A binder for this site on dihydrofolate reductase from Clostridiaceae faced a mixed chemical problem. The surface, built from loops and short stretches of helix, set leucines, prolines and a phenylalanine among basic side chains and exposed backbone. Covering the greasy parts risked stranding polar groups without water or a partner. All structures and binding effects described here were computed, and none was measured in a laboratory.

The target sequence was: MLSIIVAVAENNVIGGDNTLLWHIPEDLKRFKAITSGNTIVMGRKTFESLPGVLPNRKHVIITRDKSYTVDNENVEVIHSLSEVINKYKNSSETAFIIGGGEIYAQLIHNVDKLFLTKVFKSFDGDTSFPQIDSEEFSVDFESEIFTCEKSGLKYQFVDLVRK

The starting design was a 77-residue helical minibinder: MDEEELIEKLLEYWRNGEYEEFRENMEEYAYEYSNGDSEIYDEIIKELNSPGFQRFFFDSDEDDFRKFLKKLLKKIR

Backbone model:
Amino acid sequence: MLSIIVAVAENNVIGGDNTLLWHIPEDLKRFKAITSGNTIVMGRKTFESLPGVLPNRKHVIITRDKSYTVDNENVEVIHSLSEVINKYKNSSETAFIIGGGEIYAQLIHNVDKLFLTKVFKSFDGDTSFPQIDSEEFSVDFESEIFTCEKSGLKYQFVDLVRK
Amino acid sequence: MDEEELIEKLLEYWRNGEYEEFRENMEEYAYEYSNGDSEIYDEIIKELNSPGFQRFFFDSDEDDFRKFLKKLLKKIR
């Protein structure tokens, strides 16, 4: 099973320059709870933003650079999108695409499920999530709207499944 | 405050999930001890405010986070 997990602003922004645009502790806890014990799939820039590997998760890095290697038993480097699709789309193993924006855009049409966090504010940023086609995905779950205690930022968890 | 006392103080914020308190205290230390080197301070600020760090803060185990802290403090010195 291949899925996306992402937090998206009202204007579809998912990131800016070199900083995360918001801090939502409950979203970070949700990320950990959903992805723990599973594979996480990411581009090279996303992997390199991590100070270290995340526990209890296999890391799969997609890069066109065939000389790129990582010396860690929990990290696999692959060089094509079709490798990810062939391995996980019809597998009992679950893989979560965690970014960045280029990887989301390239794989969205091949995932079974989207785990969205809708952030109810617009932000300035250089990276956006692709438009979600309502003919391709339908709502499977919607949480209540929460408010982040410190920032007052409103957000909602929305799960979409492939039609 | 010596390095071990600082590490244990920062680890306590981490153990309690106090991300903003950790970040603010680490940024203050970096400002005070970078000795006017804005490149070192800016590098620390950039790392602490990255999406990858936020995930690592909530997901890492104590041994890995302690190693990260020691590496980070060495950049300042």
């Amino acid at each position: 099973m291949l899925s996306i997990i992402v937090a998206v602003a009202e204007n579809n922004v998912i990131g800016g320059d070199n900083t995360l645009l918001w801090h939502i502790p409950e979203d970070l806890k949700r990320f950990k709870a959903i992805t723990s014990g599973n594979t996480i799939v990411m581009g090279r820039k996303t992997f390199e933003s991590l100070p270290g590997v995340l526990p209890n998760r296999k890391h799969v890095i997609i890069t066109r650079d065939k000389s790129y290697t990582v010396d860690n038993e929990n990290v696999e480097v692959i060089h094509s999108l079709s490798e990810v699709i062939n391995k996980y789309k019809n597998s009992s193993e679950t893989a979560f695409i965690i970014g960045g924006g280029e990887i989301y855009a390239q794989l969205i049409h091949n995932v079974d499920k989207l785990f969205l966090t809708k952030v109810f504010k617009s932000f300035d940023g250089d990276t956006s999530f692709p438009q979600i086609d309502s003919e391709e995905f339908s709502v499977d779950f919607e949480s209540e709207i929460f408010t982040c205690e410190k920032s007052g930022l409103k957000y909602q968890f929305v799960d979409l499944v492939r039609k | 405050m010596d390095e071990e006392e600082l590490i244990e103080k920062l680890l306590e914020y981490w153990r309690n999930g106090e991300y903003e308190e950790f970040r603010e205290n680490m940024e203050e230390y970096a400002y005070e001890y970078s000795n006017g080197d804005s490149e070192i301070y800016d590098e620390i600020i950039k790392e602490l405010n990255s999406p990858g760090f936020q995930r690592f803060f909530f997901d890492s185990d104590e041994d890995d986070f302690r190693k990260f802290l020691k590496k980070l403090l060495k950049k300042i010195r």

Mutations were always in the binder, and each mutant was compared with the parent sequence, meaning the best design up to that point. At the outset, binder helix 4 made most of the contacts, with additions from helices 2, 3 and 5.

The first mutant combined S50H and D59M. Binder S50, in a loop, only grazed target N18 and S49, while D59 on helix 4 lay against target K32 and L54 and formed a salt bridge with R57. The mutant scored far below the parent sequence. It could not be placed reliably on the target. Methionine cannot pair with an arginine's charge, a likely cost, although the bulkier histidine may also have interfered.

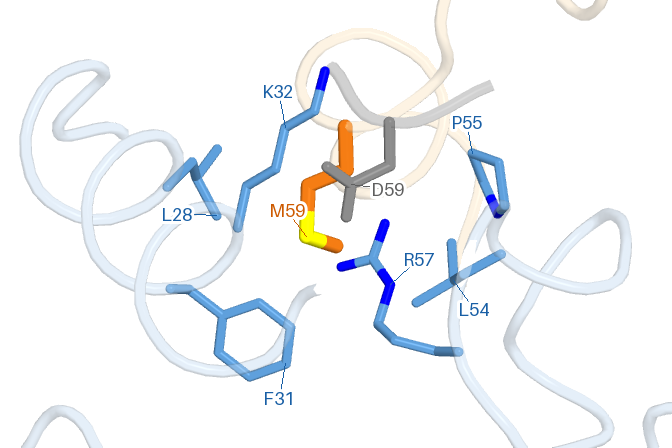
D59M is shown near target K32, L54 and R57, with the old side chain gray, the new one orange and the target's residues blue. These views use one predicted model apiece and draw its polar contacts as dashes; the text counts only contacts that most of the models share.

Q54N and F56L both altered helix 4. Q54 had touched target L20, H23 and L28, hydrogen bonding to H23, and F56 had covered target P51, G52 and L54. Predicted binding was much weaker. N54 reached only H23 and L56 only P51, and binder E21 lost its salt bridge to target K150. A leucine probably could not cover the target loop as a flat ring had, but the two changes were not separated.

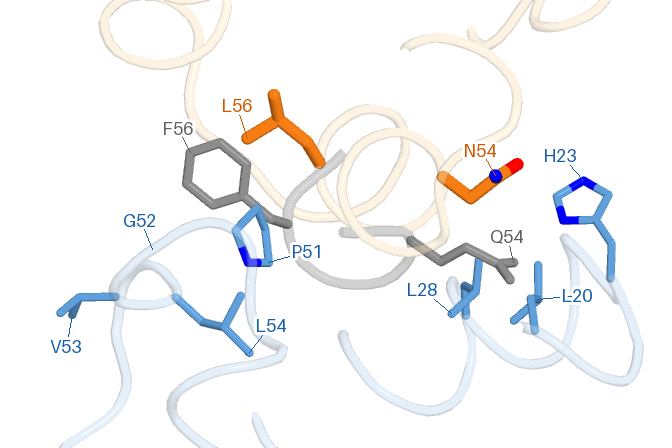
Q54N and F56L are shown with target L20, H23, L28, P51, G52 and L54.

Next came E47D, on helix 3, where the glutamate just brushed target P51, together with F56K, which replaced the ring lying on that same loop. This pair was predicted to diminish binding sharply. No dependable complex emerged, perhaps because a flexible, charged lysine was poorly suited to the nonpolar face of a proline.

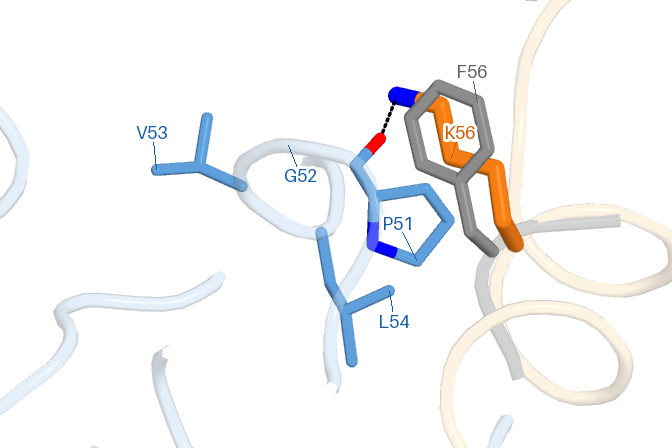
F56K is shown beside target P51, G52, V53 and L54.

F58Y was paired with R77Q. F58, on helix 4, had rested on target H23 and L28 and made a backbone hydrogen bond to K32; the terminal R77 had no lasting contact. Predicted binding was improved, and both mutations entered the parent sequence. Y58 hydrogen bonded to target H23 and lay against H23, P25, L28 and K29. Binder E20 also bonded to H23, while Q54 ceased to. A ring with a polar tip plausibly suited this partly polar patch, though F58Y was never tested alone.

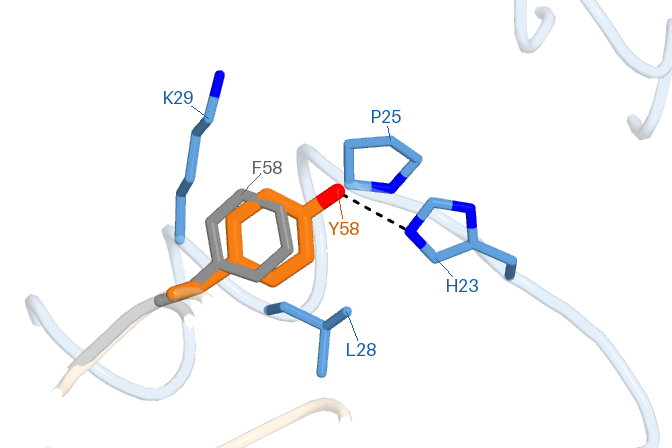
F58Y is shown among target H23, P25, L28 and K29.

G17E changed a loop glycine with no persistent target contact, and Y19F removed the hydroxyl from a helix 2 ring that leaned on target H23. The mutant was superior by the score and became the parent sequence. E17 formed a salt bridge with target K29, and F19 stayed on H23. Binder G52 gained a backbone hydrogen bond to target S49, while E20 lost its bond to H23. The added charge pair offered a possible explanation, but either mutation could have contributed.

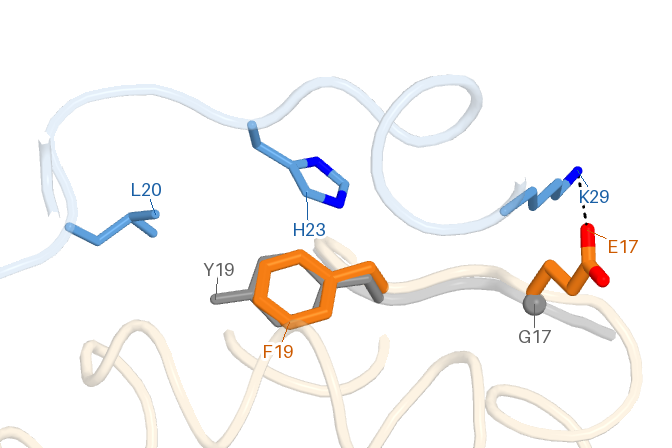
G17E and Y19F are shown with target L20, H23 and K29.

In the following mutant, N49L altered a helix 3 residue whose backbone bonded to that of target L20, and F56E replaced the ring that now sat on target P51 and G52. Predicted binding was greatly reduced. The model found no convincing arrangement for the two chains. Leucine could in principle have kept a backbone bond, so suspicion fell more on placing a carboxylate against a proline.

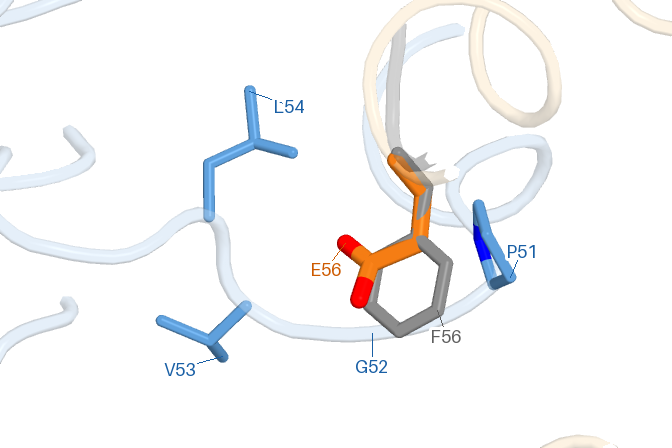
F56E is shown next to the target loop from P51 to L54.

Q54K and Y58K put two lysines on helix 4. In the parent sequence, Q54 touched target L20, H23 and L28 and bonded to the W22 backbone, while Y58 spanned H23, P25, L28 and K29. The result was far inferior by the score. K54 kept the W22 bond, but both lysines left H23, and K58 also left P25. The salt bridge from binder E17 to target K29 disappeared. Losing the ring and adding positive charge near K29 probably both hurt.

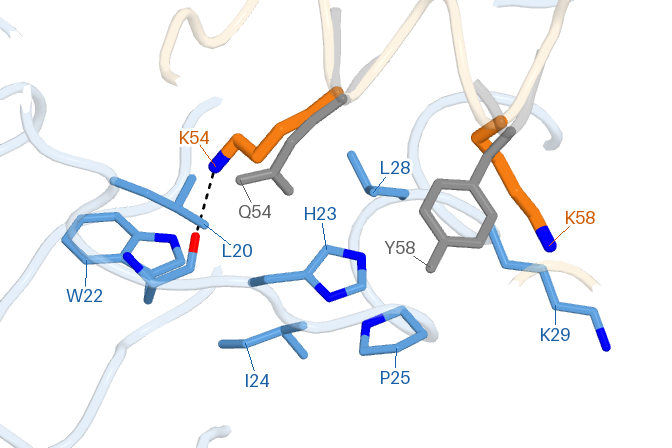
Q54K and Y58K are shown with target L20, W22, H23, P25, L28 and K29.

F53A and F68K replaced two phenylalanines, on helices 4 and 5, that both pressed on target P51. Predicted binding was weaker. A53 made only glancing contact with target S49 and P51, whereas K68 still reached P51, presumably through its hydrocarbon stem. The proline seemed to have lost part of its nonpolar enclosure.

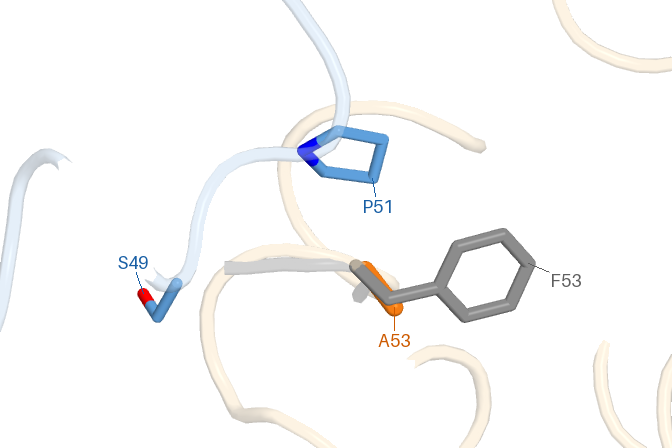
F53A is shown beside target S49 and P51.

E17A was then combined with F56L, exchanging the partner of target K29 and the ring over target P51 and G52. The mutant scored well below the parent sequence. Its position on the target was left uncertain. Since the starting design had docked without a glutamate at 17, the leucine was the likelier cause, though the lost charge may have added to it.

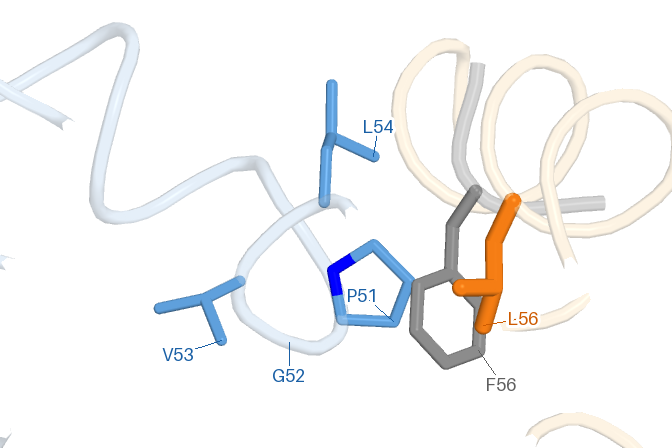
F56L is shown against target P51, G52, V53 and L54.

F56M and D59E were chemically conservative changes to the ring on target P51 and G52 and to the aspartate that contacted target K32, L54 and R57. Together they were predicted to diminish binding severely. No trustworthy binding geometry was obtained. Preserving greasiness and charge was evidently insufficient, which suggested that shape or length mattered at one or both positions.

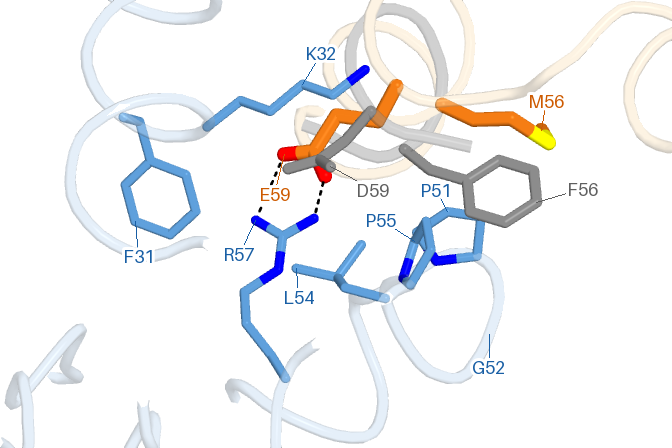
F56M and D59E are shown with target K32, P51, G52, L54 and R57.

R55N and D59L removed two charges from helix 4. R55 had lain along target F31 and I98 and bonded to the I98 backbone, and D59 had paired with target R57. Predicted binding was far weaker, and the complex could not be modelled with confidence. Asparagine probably lacked the reach of arginine, and leucine offered R57 no countercharge.

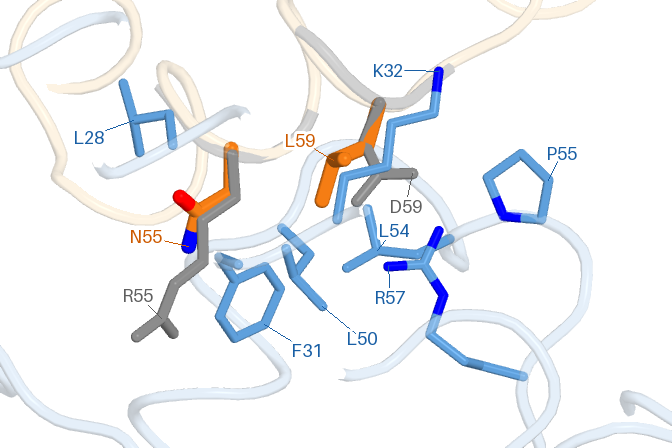
R55N and D59L are shown near target F31, K32, L54 and R57, with the mutant laid onto the parent sequence's pose.

Y58W enlarged the ring that met target H23, P25, L28 and K29, while F68L changed one of those touching target P51. This mutant was inferior by the score. W58 kept the tyrosine's contacts, including the hydrogen bond to H23, and L68 still met the proline. Elsewhere, binder P51 gained contact with target T19 and L20, but F53 left the target proline and the bonds to target S49 and W22 were lost. A small shift in docking seemed possible; the local contacts did not explain the decline.

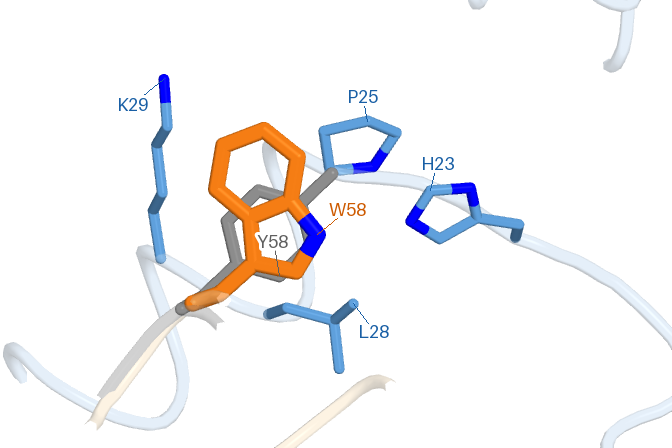
Y58W is shown among target H23, P25, L28 and K29.

E21R reversed the charge of the helix 2 residue paired with target K150, and was accompanied by F56L at the ring covering target P51 and G52. Predicted binding fell steeply. R21 found no stable partner, L56 touched only P51, and binder F53 again slipped off that proline. Both the broken salt bridge and the thinner coverage of the loop were plausible causes.

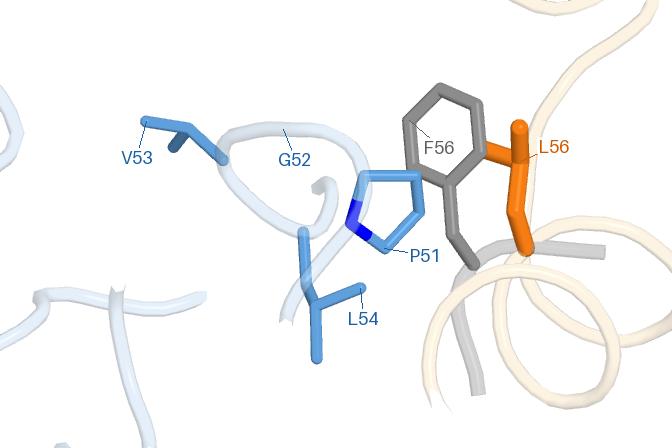
F56L is shown beside the target segment from P51 to L54.

G52V and F56I introduced branched side chains into helix 4, where the glycine's backbone had bonded to target S49 and the phenylalanine had covered target P51 and G52. The mutant scored far below the parent sequence. Both new residues touched only target P51, and binder F53 lost its place there. The backbone bonds to target S49 and L20 went too, as did the K150 salt bridge. Valine may have held the helix away from the surface, while isoleucine lacked a flat face.

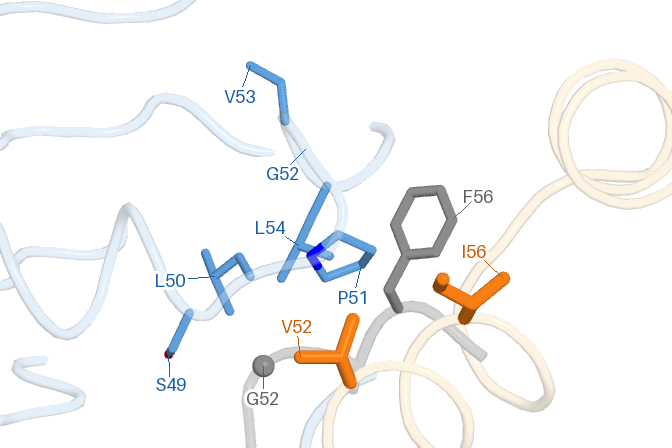
G52V and F56I are shown with target S49, L50, P51 and G52.

F53G stripped a ring from target P51, and D59E lengthened the acid that met target K32, L54 and R57. Predicted binding was strongly reduced. G53 scarcely reached the target. E59 kept the R57 salt bridge and the K32 contact but traded L54 for P55, and the interactions with target K29, L20 and S49 made by binder E17, N49 and G52 were lost. Glycine may have loosened the helix, or the longer acid may have displaced it.

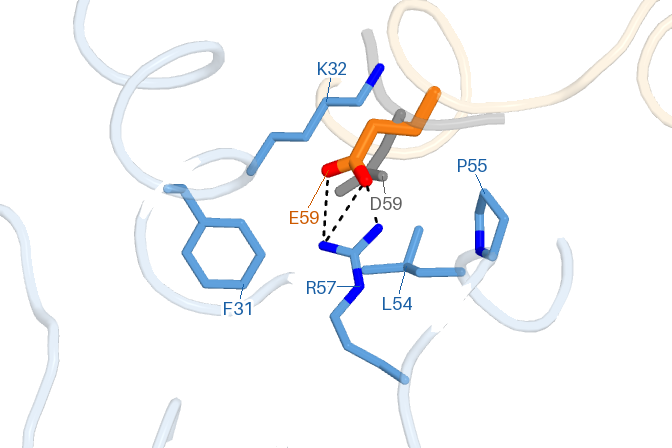
D59E is shown with target F31, K32, L54, P55 and R57.

E21Y and F68P replaced the partner of target K150 and the helix 5 ring on target P51. The pair was much inferior by the score. Y21 made no sustained contact, while P68 still touched the target proline. Binder Q54 lost its hold on target W22 and L28 and bonded to H23 instead. The missing salt bridge probably cost something, and a proline, lacking an amide hydrogen, may have distorted helix 5.

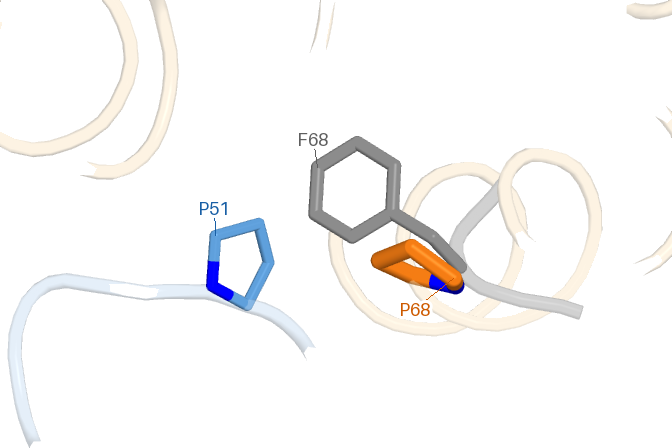
F68P is shown next to target P51.

Q54A trimmed the glutamine that touched target L20, H23 and L28 and bonded to the W22 backbone, while F56Y added a hydroxyl to the ring on target P51 and G52. Predicted binding was stronger, and both mutations were kept. A54 touched only L20, and Y56 preserved the ring's contacts. Binder P51 settled against target T19 and L20, and R55 exchanged target I98 for L54; the bond to target S49 was lost. Alanine may have let the helix seat differently while tyrosine maintained the aromatic cover, but neither effect was isolated.

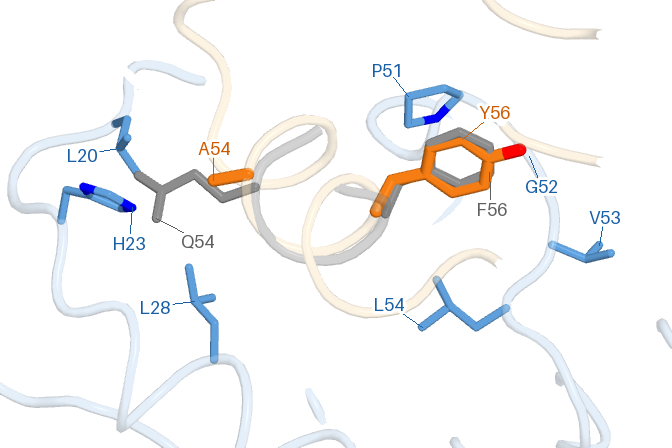
Q54A and F56Y are shown with target L20, H23, L28, P51 and G52.

That mutant was the best overall. It carried G17E, Y19F, Q54A, F56Y, F58Y and R77Q, scored far above the starting design, and had a confidently predicted interface.

Its sequence was: MDEEELIEKLLEYWRNEEFEEFRENMEEYAYEYSNGDSEIYDEIIKELNSPGFARYFYDSDEDDFRKFLKKLLKKIQ

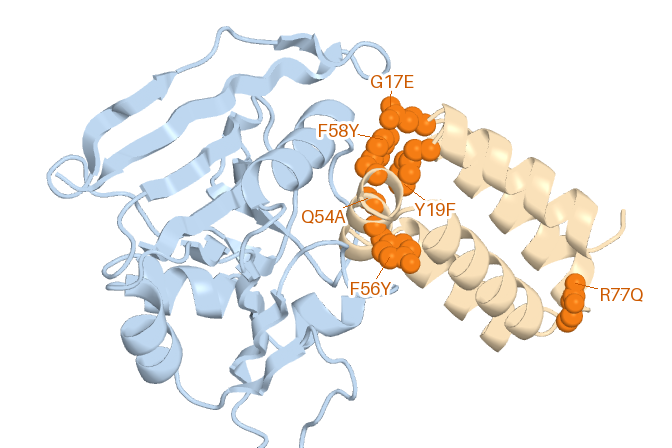
The whole final complex is shown with the target pale blue, the binder pale orange and the side chains that differ from the start as orange spheres.

The predictions favored a binder that laid aromatic rings from helix 4 across the target's nonpolar patches and matched the surrounding basic residues with acids. Because mutations came in pairs, each preference remained an inference. The most consistent was for phenylalanine or tyrosine at binder position 56, over target P51 and G52: every mutant with an aliphatic or charged residue there scored far lower. Phenylalanines at 53 and 68 completed the enclosure of that proline, and tyrosine at 58 combined packing on target P25 and L28 with a hydrogen bond to H23.

Around this core, the favored design had aspartate at 59 for target R57, glutamates at 17 and 21 for target K29 and K150, a long arginine at 55 along target F31, and an aromatic ring at 19 on target H23. Near target L20 it used the backbone of N49, proline at 51 and alanine at 54, where the glutamine's hydrogen bonds were dispensable. The predictions argued against removing the rings or these acids, lengthening the acid at 59, putting lysine at 54 and 58, adding bulk at 52, or introducing glycine at 53 or proline at 68.